The target was a SinR family protein from the Terrabacteria group, possibly a single domain of it. The site was a short loop and strand flanked by helices, and the binder was a nanobody. All structures and outcomes here are a model's predictions, plausible but untested by experiment.

Target sequence: MTKYLVSYDLSRPGQDYSKLIEHMKSYGTWAHPLKSVWVIVTTKTAVAVRNDASAYLDANDKILVVELGHPAAWRGLSDELTQWLKNNL

Starting nanobody: QVQLQESGGGLVQAGGSLRLSCAASGRTFSKLFFGWFRKAPGKEREFVAAIVGAFGNTYYADSVKGRFAFSRDNAKNTVYLQMNSLKPEDTAVYYCVAVIPEFFTANNESSYKYWGQGTQVTVSS

This is the structural model for those sequences.
Amino acid sequence: MTKYLVSYDLSRPGQDYSKLIEHMKSYGTWAHPLKSVWVIVTTKTAVAVRNDASAYLDANDKILVVELGHPAAWRGLSDELTQWLKNNL
Amino acid sequence: QVQLQESGGGLVQAGGSLRLSCAASGRTFSKLFFGWFRKAPGKEREFVAAIVGAFGNTYYADSVKGRFAFSRDNAKNTVYLQMNSLKPEDTAVYYCVAVIPEFFTANNESSYKYWGQGTQVTVSS
Repeated sequence: MTKYLVSYDLSRPGQDYSKLIEHMKSYGTWAHPLKSVWVIVTTKTAVAVRNDASAYLDANDKILVVELGHPAAWRGLSDELTQWLKNNL
Repeated sequence: QVQLQESGGGLVQAGGSLRLSCAASGRTFSKLFFGWFRKAPGKEREFVAAIVGAFGNTYYADSVKGRFAFSRDNAKNTVYLQMNSLKPEDTAVYYCVAVIPEFFTANNESSYKYWGQGTQVTVSS
């Protein structure tokens, strides 16, 4: 199992990105701590994660997939999400 | 508010099959992520399977992969766990679980808000 941060920039903010959101929620372990940032845990490679998400992106959209290491820090997240992050990072 | 009702448990000989059903009440069925957990005597409750997302991606515990199949029937507001090649080690109370998640870990029971009453599965040798 590998932990990834997935971040994207969507070039057309008025478009319906519900399919991208559904895709991101299809992983077995995920959180959506920031508007365009996800944490996922999967057996897939970073390349596979990028490729699978790309099915729901336009040609001008940007995506970054980075494997997460230790340590991590955050501010302004709910107590419930904080506990999730402590358990999964 | 979601209520879950399991059915389909019972006694079966090793190598046999059962299909568990879990009916969900309310109008939120399409938003729910579902799972099954099981509790055997003397053991901790453990993850069995999850069905998640609009497309029905499935996740399984290693001990049941290839033998169990999780599916959903949106017309009947019901999910099913088909259990094949059953073993005595599969003997447990099986709990249907569900959530509309804001964050999720399929194999962690704390992910799930709604719990059924459980249905007994007994696999005799």

Numbering runs sequentially along each chain, not by an antibody scheme. At the start, the nanobody's CDR2 lay against target residues Ser26 to Gly28, while CDR3 followed the Thr29 to Ala31 strand and reached the helix carrying Glu80 and Trp84. Each round mutated the baseline, meaning the best design so far.

Round 1 was F33V+A106P. Phe33 in CDR1 rested on the target's Lys25 and Trp30, and Ala106 in CDR3 shared a backbone hydrogen bond with its Gly28. The pair came out far behind in the prediction, with no reliable pose. Proline lacks an amide hydrogen and restricts the backbone, so it may have upset that pairing.

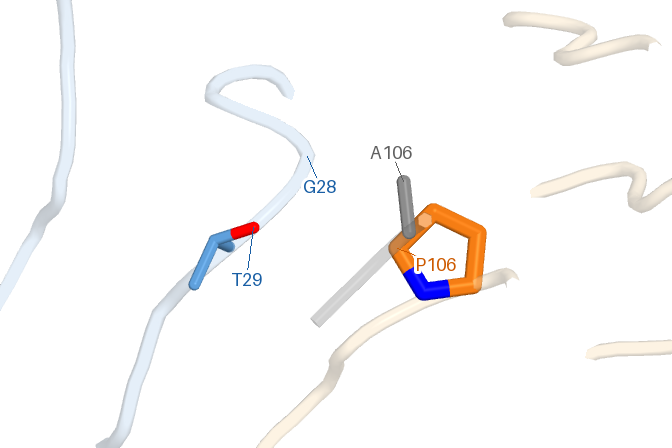
A106P beside target Gly28 and Thr29, with the old side chain gray, the new one orange and target residues blue. Dashes in these pictures mark polar contacts in a single prediction; only those that persist from model to model count as bonds in the text.

Round 2 tried E102R+F103M in CDR3. Glu102 only grazed the target's Trp30 and His32, while Phe103 sat against its Ala31, Glu80, Leu81 and Trp84. This came out ahead and became the baseline. Arg102 formed a salt bridge with Glu80, and Met103 kept the same neighbors. Removing a negative charge near Glu80 probably helped, though flexible methionine may also have fitted better.

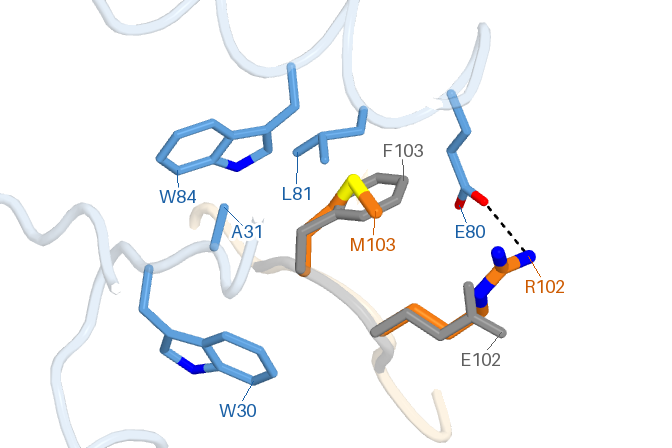
E102R+F103M with target Trp30, Ala31, Glu80, Leu81 and Trp84.

In round 3, V52Y+A106H replaced CDR2's Val52, which touched target Ser26, and Ala106, which lay on Gly28. The prediction put it far behind. Tyr52 reached Ser26 and Gly28, and His106 kept the backbone pairing and added a hydrogen bond to Gly28. However, the nanobody lost contacts from Phe33 to Trp30, Phe55 to His23 and Asn57 to the Ser26 backbone, suggesting that the added bulk displaced it.

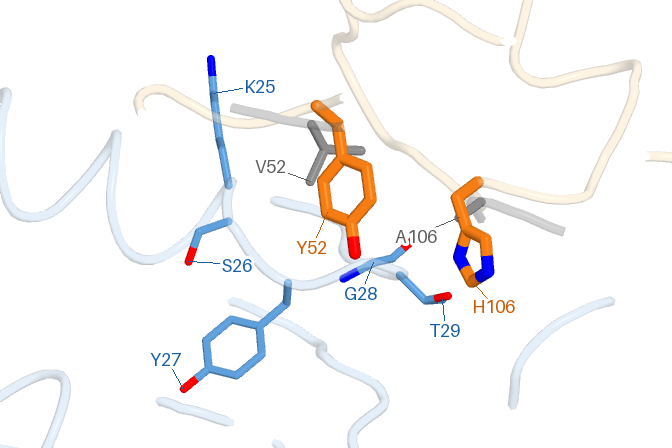
V52Y+A106H along target residues Lys25 to Thr29.

Round 4, P101G+R102K, changed the proline resting on target Trp30 and the arginine paired with Glu80. It fell far behind, and the model could not place it confidently. Lysine preserved the charge, so I suspect glycine loosened CDR3 and removed a ring that suited the tryptophan.

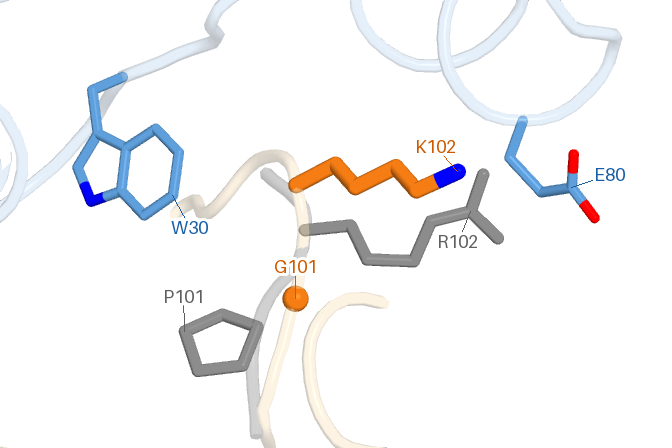
P101G+R102K near target Trp30 and Glu80.

Round 5 combined Y59F+T105K. CDR2's Tyr59 covered target Tyr27 and Gly28 and hydrogen-bonded to the backbone of Ser26 and Gly28. Thr105 touched Thr29 and bonded to Trp84 and Asn88. The result was about level, so the baseline stayed. Phe59 kept the ring contacts, and Lys105 kept Thr29 and Asn88. The lost hydrogen bonds seemed dispensable.

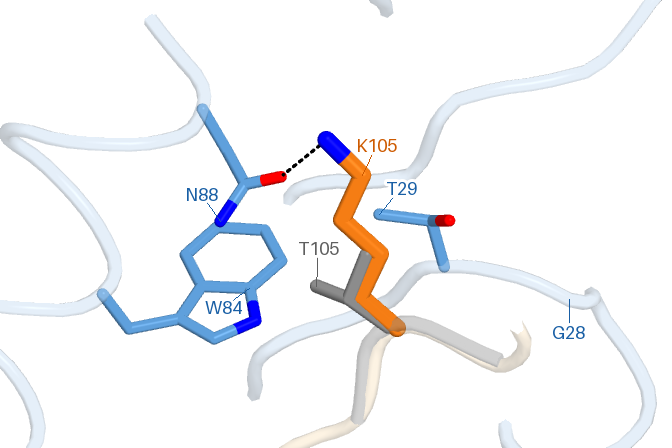
T105K among target Gly28, Thr29, Trp84 and Asn88.

For round 6, F55I+A106G altered CDR2's Phe55, which leaned on target His23, and Ala106 over Gly28. This one came out behind. Ile55 found no lasting contact, and Gly106 retained the backbone bond but no longer nestled against Gly28. Either loss could have been responsible.

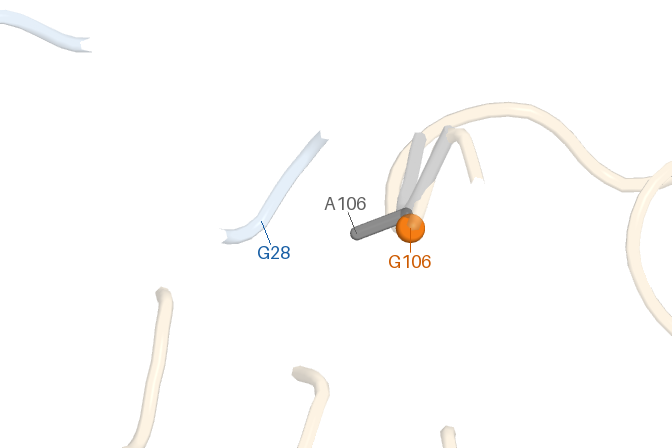
A106G next to target Gly28.

Round 7 was V52I+Y59K, at the valine touching target Ser26 and the tyrosine covering Tyr27 and Gly28. It landed far behind, without a trustworthy pose. Lysine was probably a poor substitute for a flat ring over glycine, though isoleucine may also have crowded the loop.

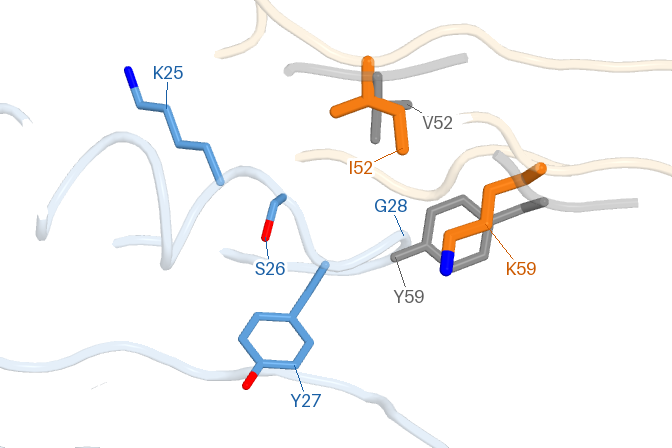
V52I+Y59K facing target residues Lys25 to Gly28.

Round 8 introduced F33N+T105S. Phe33 had lain against target Lys25 and Trp30, and Thr105 had touched Thr29 and bonded to Trp84 and Asn88. The variant came out ahead in the prediction, and both mutations were kept. Yet Asn33 made no consistent contact, and Ser105 only brushed Gly28, Thr29, Trp84 and Asn88. The contacts did not explain the gain.

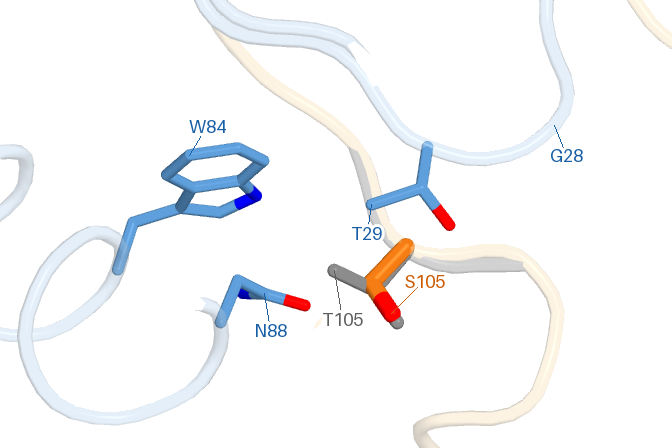
T105S with target Gly28, Thr29, Trp84 and Asn88.

Round 9, Y59N+F104M, exchanged Tyr59 on the target's loop and CDR3's Phe104. The latter lay on target Gly28 and Trp30, with its backbone hydrogen-bonded to Trp84 and the Trp30 backbone. The design ended far behind. Met104 preserved those interactions, but Asn59 merely skimmed Gly28, and the nanobody's Phe55 lost target Tyr56. That pointed toward the missing ring at 59, without clearing methionine.

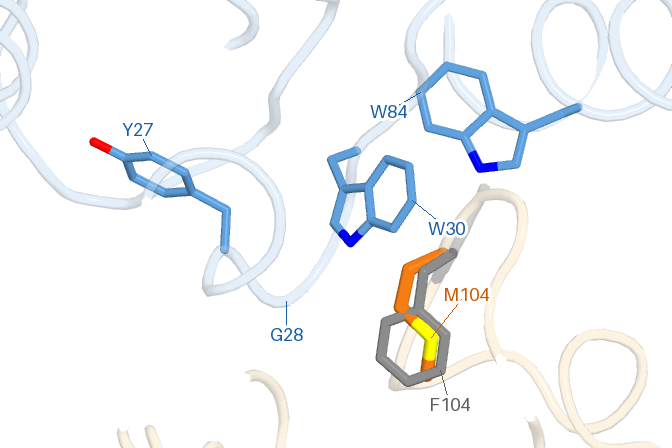
F104M beside target Tyr27, Gly28, Trp30 and Trp84.

In round 10 the mutations were F55L+P101R. Phe55 by now contacted the target's Glu22, His23 and Tyr56, and Pro101 still met Trp30. They came out far behind, with no dependable placement. As in round 4, losing proline may have disturbed CDR3's shape.

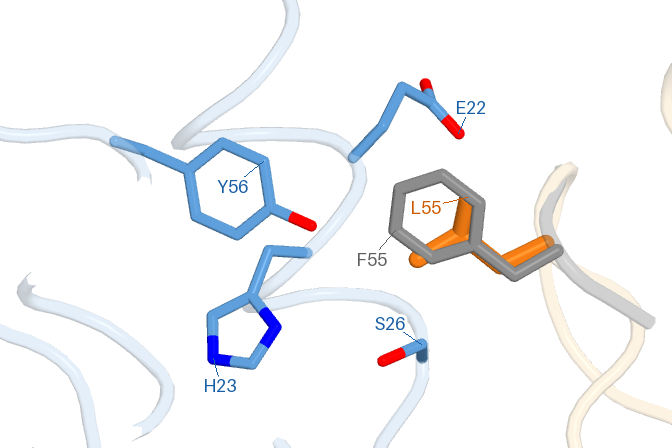
F55L near target Glu22, His23, Ser26 and Tyr56.

Round 11 paired Y59F+N107D, changing the tyrosine bonded to the target's loop and a CDR3 asparagine with no stable partner. The prediction hardly moved, and neither was kept. Phe59 still covered Tyr27 and Gly28, while Asp107 stayed unengaged. Again the hydroxyl at 59 looked optional.

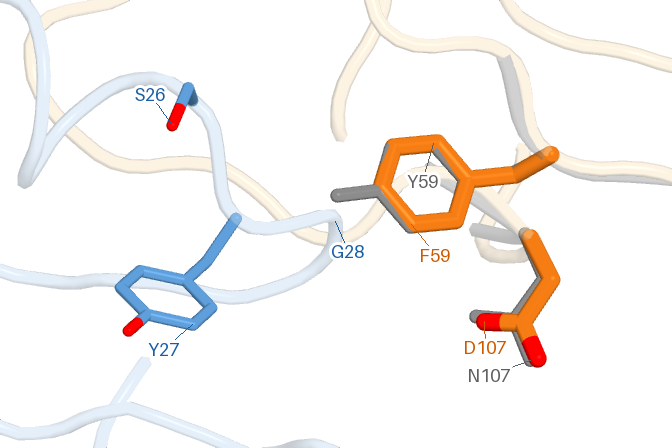
Y59F and N107D, with target Ser26, Tyr27 and Gly28.

Round 12 tested F104M+S105P, at the ring on target Gly28 and Trp30 and the serine lightly touching Thr29, Trp84 and Asn88 as well as Gly28. It trailed the baseline by a wide margin and yielded no convincing pose. Met104 had held its contacts in round 9, so proline may have distorted the backbone that pairs with the target.

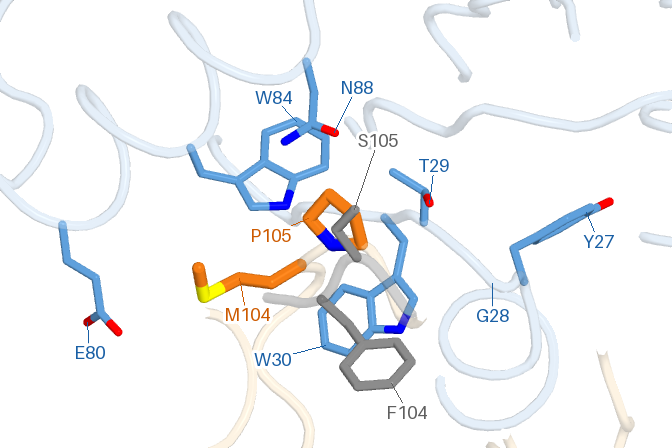
F104M+S105P laid onto the earlier design's pose, near target Gly28, Trp30, Trp84 and Asn88.

Round 13, F104L+A106G, changed Phe104 and Ala106, which both touched target Gly28 and paired with the target's backbone. This too came out far behind, its position uncertain. Smaller side chains and a floppier loop plausibly left that pairing unsupported.

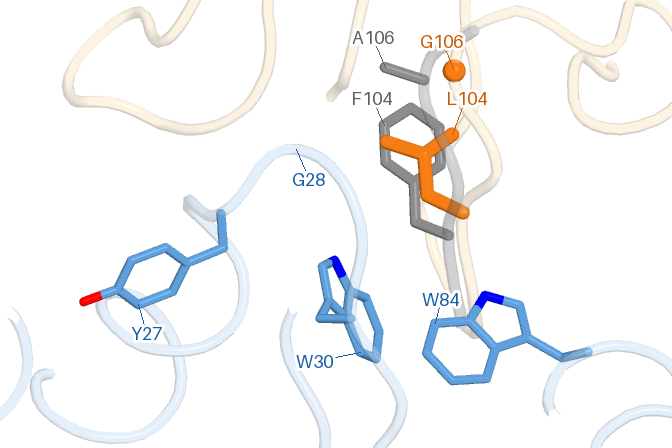
F104L+A106G with target Tyr27, Gly28, Trp30 and Trp84.

Round 14 reversed round 2 with R102E+M103F. Arg102 had been paired with target Glu80, and Met103 had lain among Ala31, Glu80, Leu81 and Trp84. The reversal finished far behind. Phe103 kept those neighbors, but Glu102 only grazed Trp30. This supported the earlier pair without separating charge from fit.

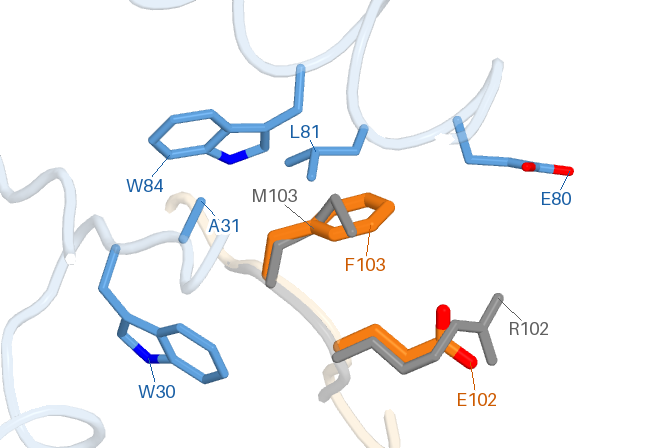
R102E+M103F among target Trp30, Ala31, Glu80, Leu81 and Trp84.

Round 15 was F55N+R102H, replacing the ring against target Glu22, His23 and Tyr56 and the arginine paired with Glu80. It came out roughly even, leaving the baseline unchanged. Asn55 just brushed Ser26, and His102 just brushed Trp30. Apparently neither the ring nor the salt bridge was essential, and avoiding an acid at 102 may have mattered more.

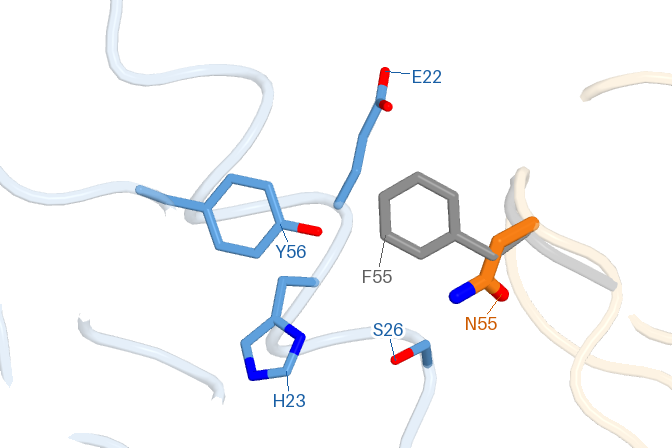
F55N beside target Glu22, His23, Ser26 and Tyr56.

In round 16, Y59W+N108D changed the tyrosine on the target's loop and a CDR3 asparagine that skimmed its Asn87. The prediction placed it far behind. Trp59 covered Tyr27 and Gly28 without tyrosine's hydrogen bonds, much as phenylalanine had, and Asp108 still skimmed Asn87. Bulk or charge might have been the cause, but the contacts left it unexplained.

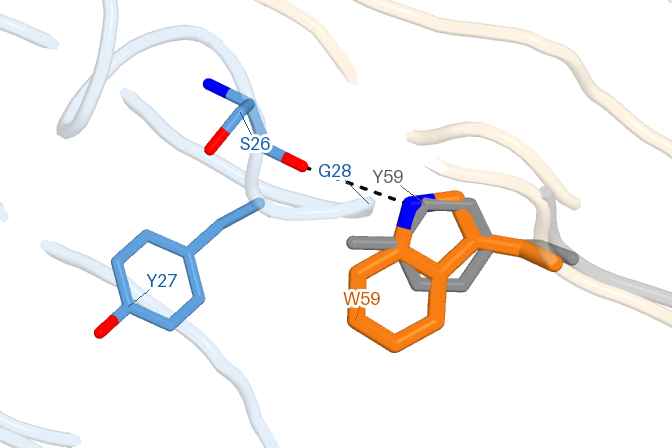
Y59W over target Ser26, Tyr27 and Gly28.

Round 17 brought F55R+F104K, at the rings facing the target's Glu22, His23 and Tyr56 and its Gly28 and Trp30, respectively. It came out far behind, with no credible pose. Since position 55 had tolerated asparagine, a charge on the largely nonpolar surface under 104 was the likelier problem.

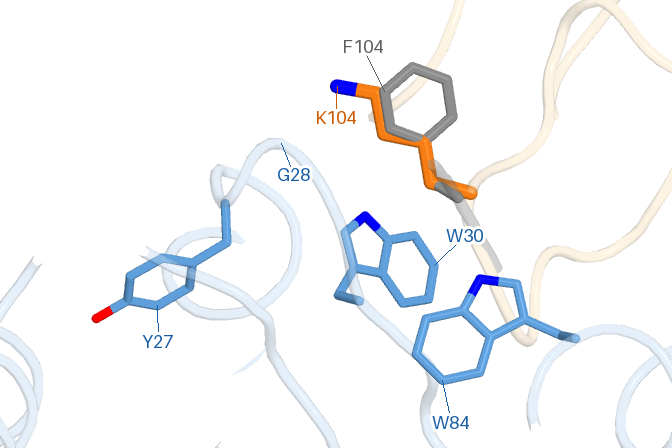
F104K near target Tyr27, Gly28, Trp30 and Trp84.

Round 18, P101Y+S105E, replaced the proline on target Trp30 and the serine near Trp84 and Asn88. The variant dropped far behind and could not be positioned reliably. Every replacement of Pro101 had now gone this way, suggesting a structural role, though each came with another mutation.

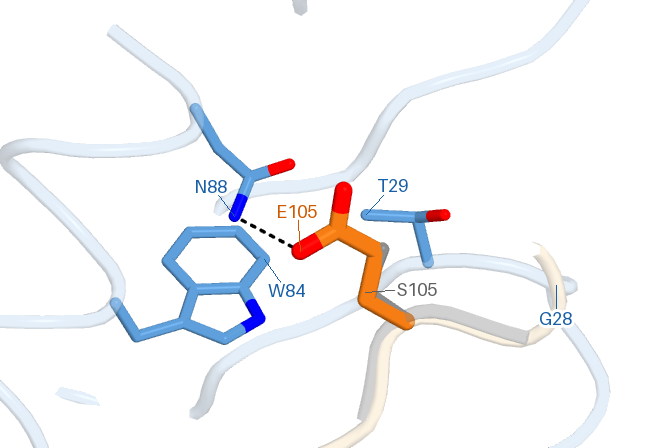
S105E with target Gly28, Thr29, Trp84 and Asn88.

Round 19 combined G53A+Y59F in CDR2. Gly53 grazed target Lys25, and Tyr59 covered Tyr27 and Gly28 while bonding to the loop's backbone. This came out ahead and became the baseline. Phe59 kept its ring contacts and Ala53 had no steady partner, but the nanobody's Ala54 gained contacts with Lys25 and Ser26, while its Asn57 lost the bond to Ser26's side chain. Y59F had appeared in two level rounds, so alanine may have helped by reshaping CDR2, though it was never tested alone.

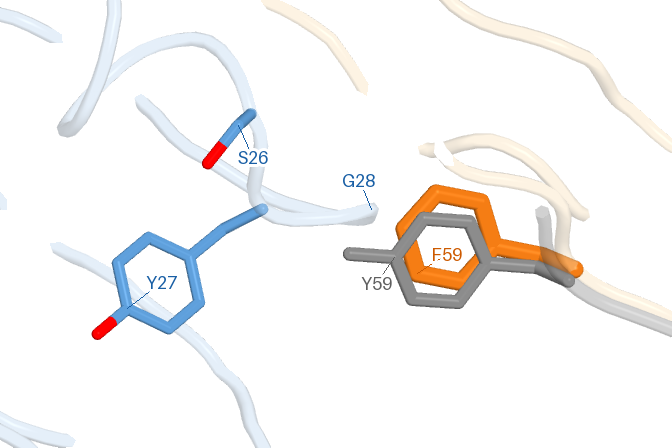
Y59F beside target Ser26, Tyr27 and Gly28.

That design, carrying F33N+G53A+Y59F+E102R+F103M+T105S, was the best overall. It came out far ahead of the start in the prediction, with a confidently modelled interface.

Final nanobody: QVQLQESGGGLVQAGGSLRLSCAASGRTFSKLNFGWFRKAPGKEREFVAAIVAAFGNTFYADSVKGRFAFSRDNAKNTVYLQMNSLKPEDTAVYYCVAVIPRMFSANNESSYKYWGQGTQVTVSS

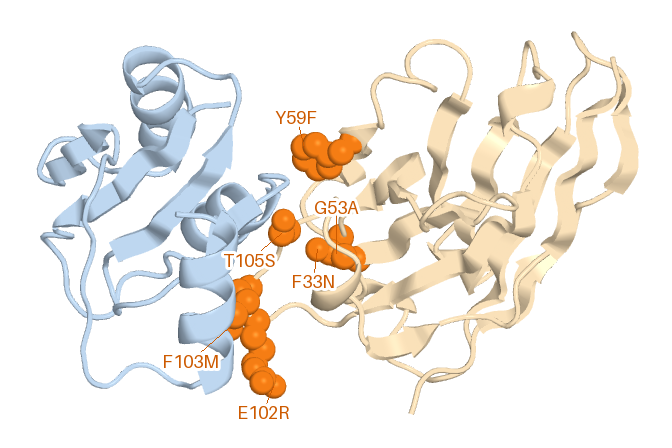
The whole final complex, with the target pale blue, the nanobody pale orange and side chains that differ from the start as orange spheres.

For this target, the predictions favored a CDR3 whose backbone paired with target Trp30 and Gly28 through Phe104 and Ala106, with Pro101 resting on Trp30. They favored methionine at 103 against Leu81 and Trp84, together with a nonacidic residue at 102, where arginine could pair with Glu80. A small polar serine suited 105 and bonded to target Asn88 in the final model.

In CDR2, they favored a phenylalanine or tyrosine at 59 over target Tyr27 and Gly28, valine at 52, alanines at 53 and 54, and Asn57 bonded to the target's Ser26 backbone. Phe55 covered target Glu22, His23 and Tyr56 but seemed replaceable, and CDR1 needed no ring at 33.

The changes to avoid, bearing in mind that all were tested in pairs, were replacing Pro101 or Phe104, putting proline at 105 or 106, departing from alanine at 106, enlarging 52, placing an acid at 102, and giving 59 either no ring or an oversized one.